User: What chemical problem does this site on an ASCH domain-containing protein from Chloroflexota pose for an 83-residue minibinder?
Target: MNDPVAYLDAIKLRLIASPIIAEYRIVKERATRTDGYLRVRATLVNGDSLELVEAFERGRSEIVVLDYRHQWMDAVQSRLRRRWDGAPHHPELSGFPHHVHAENEEHVIAGHPMSILAILDELERLT
Starting binder: QQQQQQQRYLEAYLERLERYERRLLRAKNGEDDDDDDDDDGGSFDADEVEFLRWMPISDPDPNNPLYSQLQAAYERLLAIVAQ

Here is the predicted structure of the unmutated complex.
């Protein structure tokens, strides 16, 4: 599947179906035949906060993730649990530009590309 | 190697911002060929443009002209979506 509109709908269905999402709000959504953008704020069933941001485009046979920033915070949004992002800020790490901030902003480790769908799968394993 | 890889990423990002700009200006000017184009619906807003700004420009190098070009491209996009 490579349709940005259908992809956006698939993400929404995945959010509804996820056992770890207590509630979510779409901050902004946009999809055309060529690309799209989604920003979601969610509360996890454990009370933690999650913000999901993904820009994506139509590939030949699949959706290509262009940019993302996924941030998981504690319930009062004072402590970072993890942030996955692909901003080109850490050229010294393997897997550039993908990286993860673990437990605080300064602790950065190598990452890999992460769609919203992949984040939901990962969080269901971690929590 | 690290600097070359980051440079290539920033070049690709600038090309993407410029592609978005051309698409938005074509739509604004009515220059689209409806027979050959997909409906791009390329209506960005300030939320998405701010996210696009966040990605490349946090630690600019004044000796690398790409950073000033990225900033200029971002400002042109922001001006278009603010209209």

Expert: The binder must cover a sheet where charges of both signs lie among aromatic and aliphatic side chains, pairing those charges while burying the nonpolar surface. Every structure and outcome here is computed, not measured. Each variant is compared with the reference, the best design so far.

User: Binder E48, in helix 2, forms a salt bridge with target R30 and packs against target Y37. How does E48D alter the interaction?

Expert: The predicted interaction is greatly diminished, and no reliable pose emerges. Aspartate keeps the charge but is one carbon shorter, so reach probably matters.

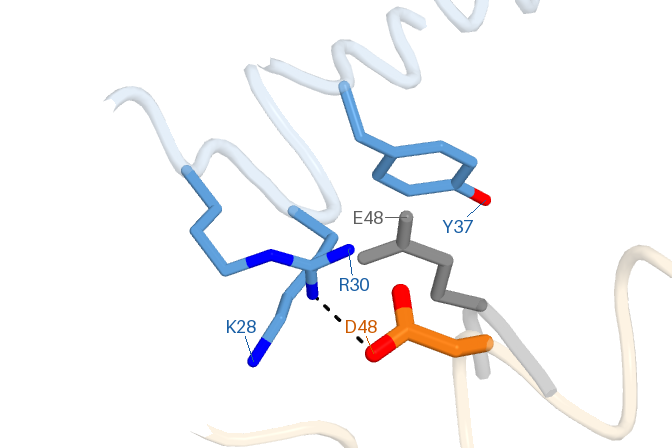
E48D near target K28, R30 and Y37, with the old side chain gray, the new one orange and target residues blue. Here and below, any dashes link polar atoms that lie close in one sampled model; the discussion ignores those that don't recur across predictions.

User: Binder R19 has no steady contact, F44 touches target R30, and F51 lies against target Y37, V53, D67, Y68 and R69. Is my colleague right that R19P/F44M/F51N binds more poorly?

Expert: Yes, the prediction is far worse, with no dependable pose. Proline could disrupt helix 1, and asparagine gives up a broad nonpolar surface, but the effects cannot be separated.

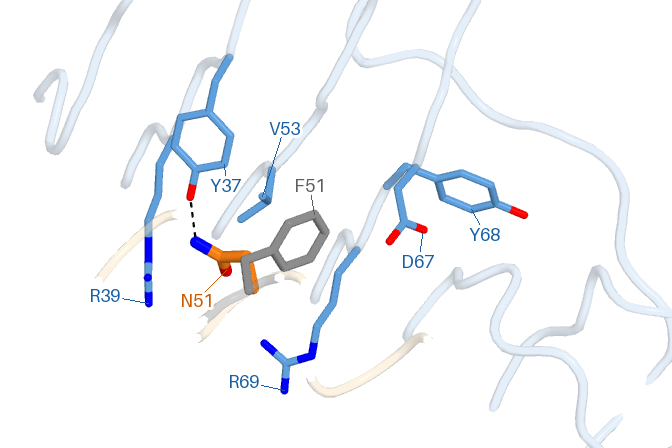
F51N amid target Y37, R39, V53, D67, Y68 and R69.

User: Consider D40V, where the binder's loop makes a backbone hydrogen bond to target T32. Does it raise, lower or preserve binding?

Expert: It raises predicted binding and becomes the reference. V40 packs against target V5, L8 and E29 and makes a backbone-to-backbone hydrogen bond with target A31, while binder D39 now touches target T32. Valine likely gives this acidic loop a nonpolar anchor.

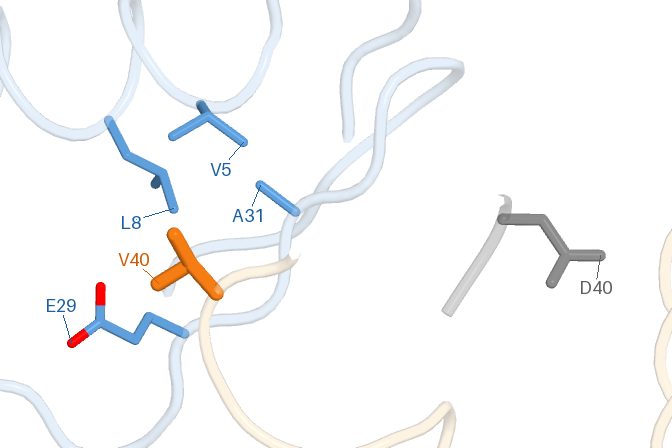
D40V near target V5, L8, E29 and A31, with the old binder laid onto the new pose.

User: Binder Q6, in helix 1, hydrogen-bonds to the backbone of target P88 and touches target F96. Following Q6M, how does binding compare?

Expert: It is predicted to be comparable, so Q6 stays. Methionine rests on target P88, P91 and F96, and binder D35 gains a salt bridge to target R33. The added packing may offset the lost hydrogen bond.

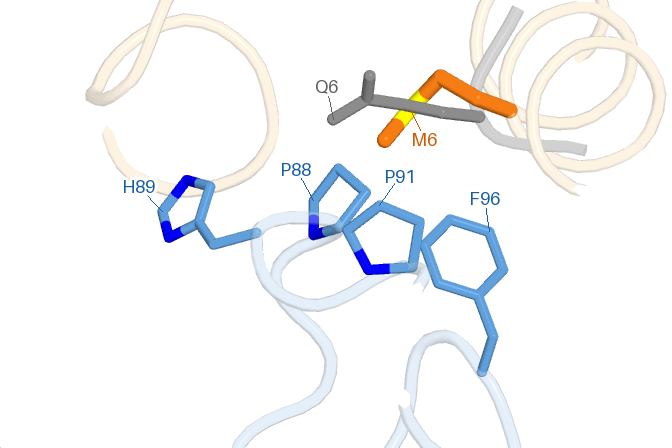
Q6M beside target P88, H89, P91 and F96.

User: Binder Q2 rests against target P91 and E92. With Q2K, does the binder become less sticky?

Expert: No, it is modelled as about equally sticky, and the reference stands. Lysine touches the same residues without forming a salt bridge to E92, which may be why its charge adds nothing.

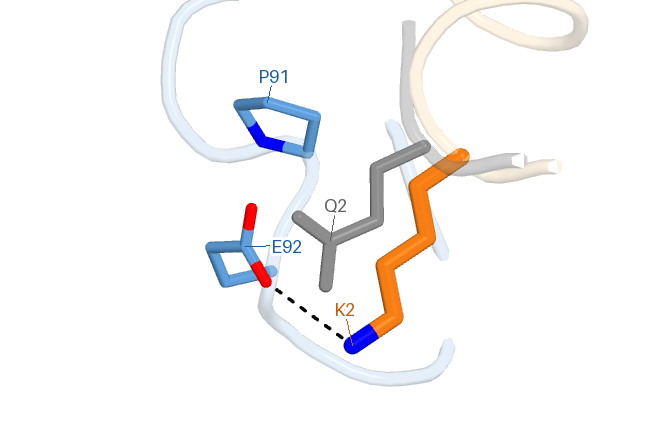
Q2K beside target P91 and E92.

User: Binder R16, in helix 1, packs on target L66 and forms a salt bridge with target D67. How does R16F fare?

Expert: It fares far worse in the prediction, and the binder cannot be placed with confidence. Phenylalanine could offer packing but cannot pair with D67, suggesting that the charge matters.

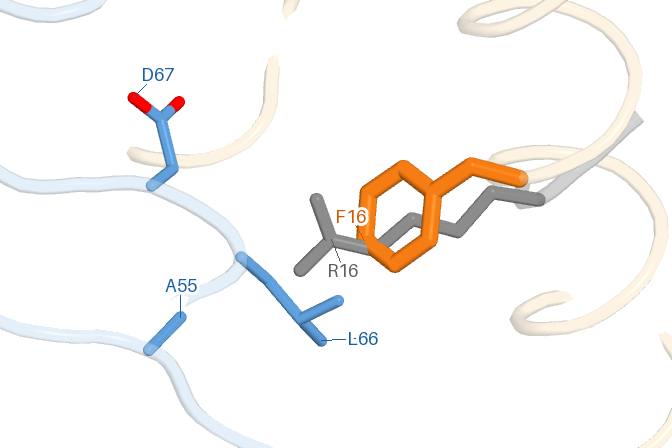
R16F near target A55, L66 and D67.

User: Binder F51, in helix 2, lies across target Y37, V53 and D67 through R69. What does F51T do to the interaction?

Expert: The computed interaction is greatly diminished, leaving no trustworthy pose. Threonine is probably too small and polar to cover this part of the sheet.

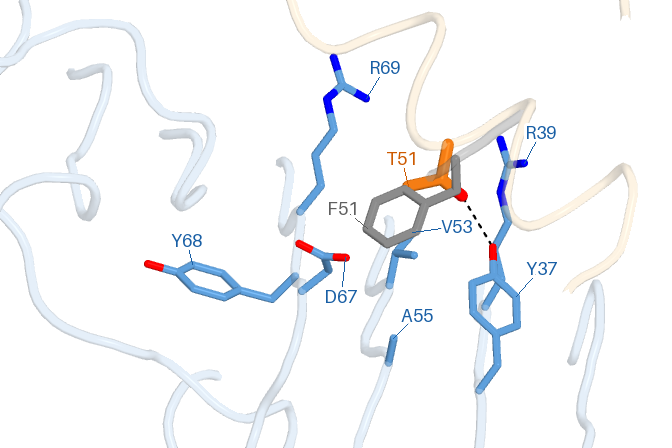
F51T amid target Y37, R39, V53, A55, D67, Y68 and R69.

User: Binder L10 only grazes target P88. My colleague expects L10Y to bind more poorly. Does it?

Expert: Yes, it is predicted to bind worse. Tyrosine packs on P88, binder Q6 reaches target P91, and binder D35 pairs with target R33. These added contacts do not explain the decline.

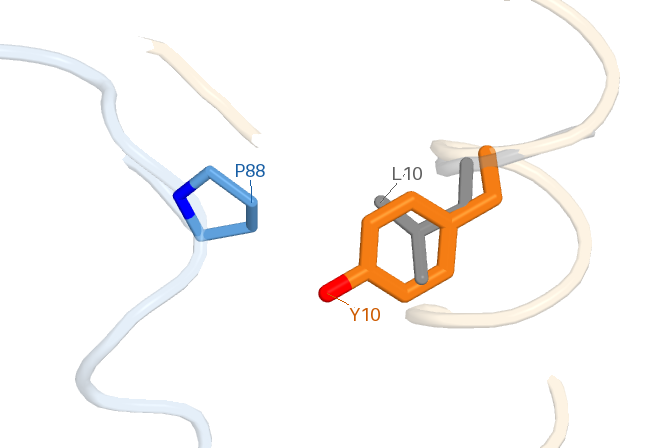
L10Y beside target P88.

User: Consider E48D on the current reference, where binder E48 still meets target R30 and Y37. Is binding raised, lowered or preserved?

Expert: Predicted binding is sharply lowered, again without a reliable pose. The V40 anchor apparently cannot make up for the shorter acid.

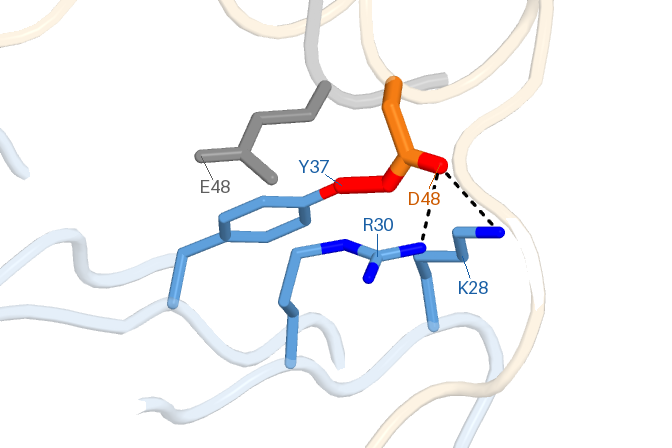
E48D near target K28, R30 and Y37.

User: In the reference, binder loop residue F44 makes only glancing contact with target R30. How does the binder compare after F44W?

Expert: It is expected to bind worse, although tryptophan packs against R30 and binder R23 no longer sits near that like charge. Both changes look favorable, so the contacts leave this unexplained.

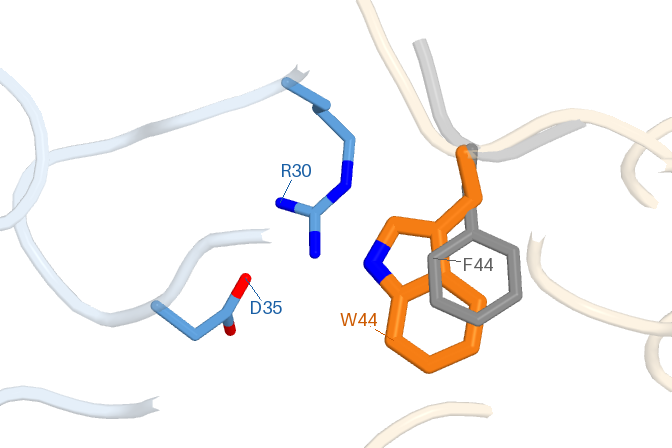
F44W near target R30 and D35.

User: Binder Q6 touches target F96 and hydrogen-bonds to the backbone of target P88. Does Q6N make the binder less sticky?

Expert: Yes, less sticky in the model. Asparagine keeps F96 but loses P88, while binder W54 picks up target H89. Methionine also lacks the hydrogen bond and is tolerated, so side-chain length may be what counts.

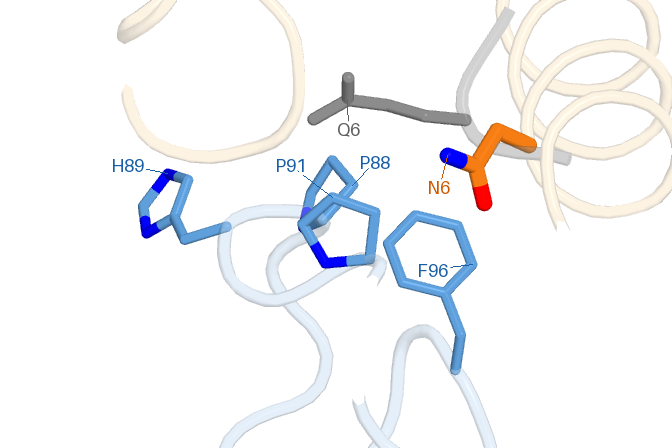
Q6N beside target P88, H89, P91 and F96.

User: Binder Y13, in helix 1, packs against target D67 and hydrogen-bonds to it. How does Y13W fare?

Expert: It is predicted to fare worse. Tryptophan keeps the packing but loses the hydrogen bond, so tyrosine's hydroxyl or smaller ring probably suits this carboxylate better.

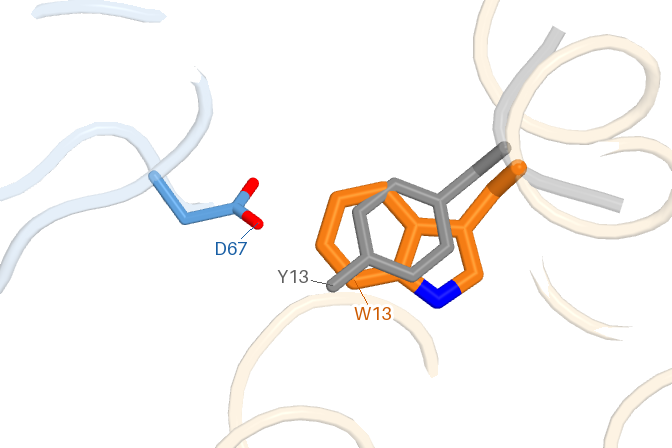
Y13W beside target D67.

User: How does F51M alter the interaction, given that binder F51 covers target Y37, V53, D67, Y68 and R69?

Expert: The modelled interaction is diminished, though less severely than with threonine. Methionine touches the same residues, and binder D34 gains a salt bridge to target R33. Nonpolar bulk seems to preserve the pose, but a flat, rigid ring likely fits better.

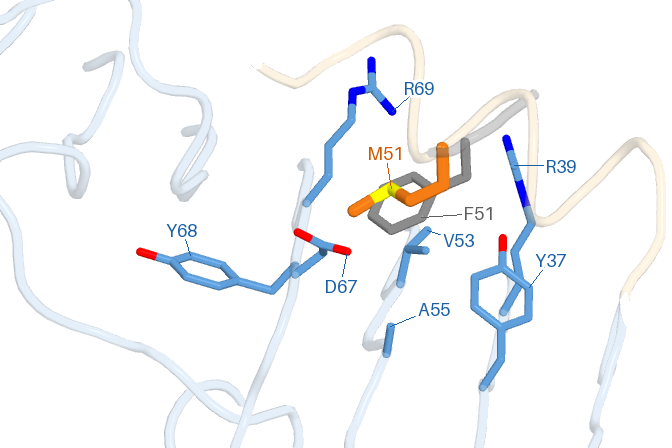
F51M amid target Y37, R39, V53, A55, D67, Y68 and R69.

User: My colleague thinks F44I binds more poorly than the reference, whose F44 just brushes target R30. Is that so?

Expert: No, it is predicted to bind more strongly and becomes the reference, keeping V40. Isoleucine packs against R30. So does tryptophan, which suggests that the gain comes from a compact, branched shape fitting the loop better.

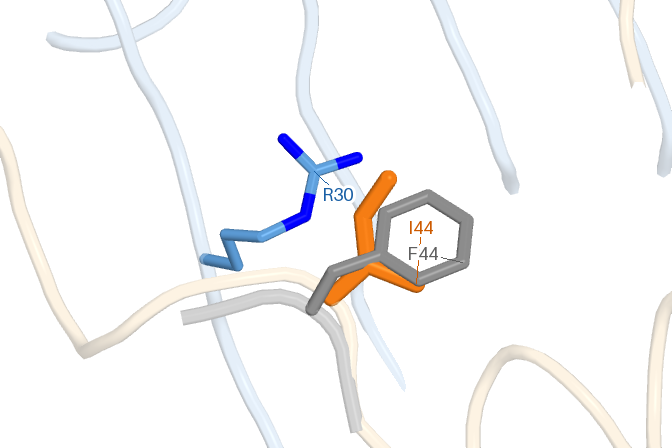
F44I beside target R30.

User: Consider D38A/G41V/S43D. These binder loop residues lightly touch target V5, E29 and R30, respectively. Does it raise, lower or preserve binding?

Expert: It raises predicted binding, and all three substitutions are carried forward. V41 packs on target V5, L8 and E29 and bonds backbone to backbone with target A31. D43 makes a salt bridge and a backbone hydrogen bond with target K28, while A38 only skims target T32 and R33.

Binder V40 gives up L8 and E29 and replaces binder D39 against T32. Binder D36 gains a backbone bond with R33, and binder D47 packs on target R39. The loop seems more extensively fastened, though no single substitution can be credited.

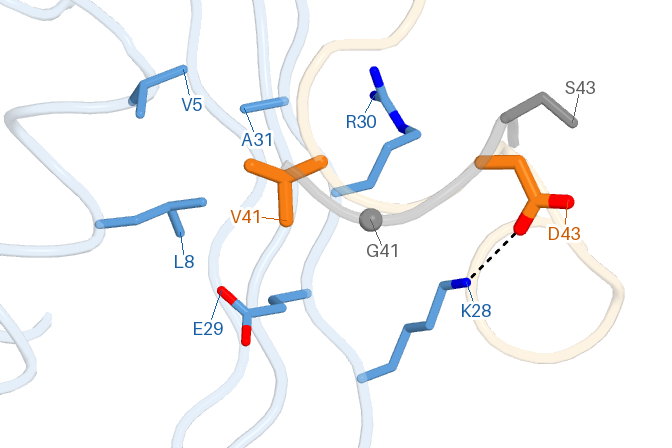
G41V and S43D near target V5, L8, K28, E29, R30 and A31.

User: Binder D36 packs on target R33 and T34 and bonds to the R33 backbone, binder D37 hydrogen-bonds to T34, and binder E48 meets target R30 and Y37. Following D36F/D37G/E48K, how does binding compare?

Expert: It is predicted to be far worse. F36 keeps only T34, and G37 scarcely reaches target T32. K48 still touches Y37 and pairs with target D35, but sits near the like charge of R30. Binder D39 now pairs with R30, while binder Y13 and R16 lose packing on target D67 and L66, respectively. Charge reversal and lost loop hydrogen bonds could both contribute.

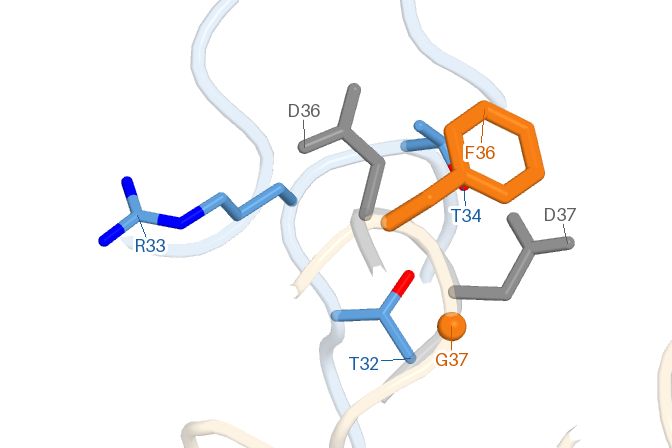
D36F and D37G beside target T32, R33 and T34.

User: Which design is best overall?

Expert: The one carrying D38A/D40V/G41V/S43D/F44I. It has a confidently modelled interface and is predicted to bind far better than the start.
Final binder: QQQQQQQRYLEAYLERLERYERRLLRAKNGEDDDDDDADVVGDIDADEVEFLRWMPISDPDPNNPLYSQLQAAYERLLAIVAQ

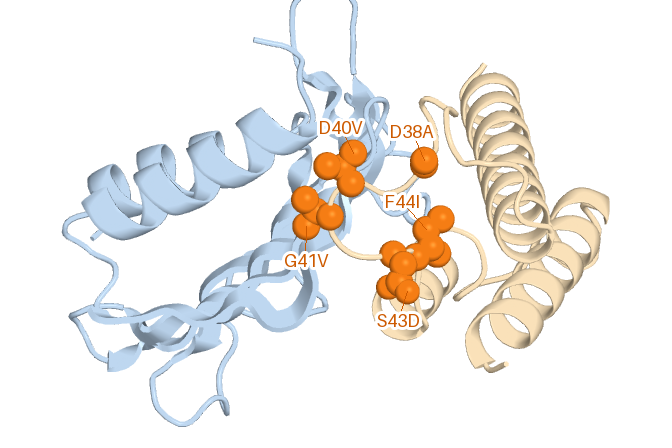
The final complex, with the target pale blue, the binder pale orange and side chains that differ from the start as orange spheres.

User: What does this target want from a binder?

Expert: On the binder's helices, the predictions favor phenylalanine at 51 over the sheet around target Y37 and V53, glutamate at 48 to reach target R30, and arginine at 16 and tyrosine at 13 against target D67. Binder D45, D47, W54 and M55 also line the interface, but are untested. Position 2 tolerates lysine, and position 6 methionine.

In the binder's loop, they favor compact, branched nonpolar side chains: valine at 40 near target V5 and isoleucine at 44 against target R30. As a group, A38, V41 and D43 are also favored, with V41 covering target V5 and L8 and D43 pairing with target K28.

They argue against shortening binder E48 or Q6, replacing the ring at 51, trading R16 for an aromatic, or placing larger rings at 10, 13 or 44, even where the added bulk makes new contacts.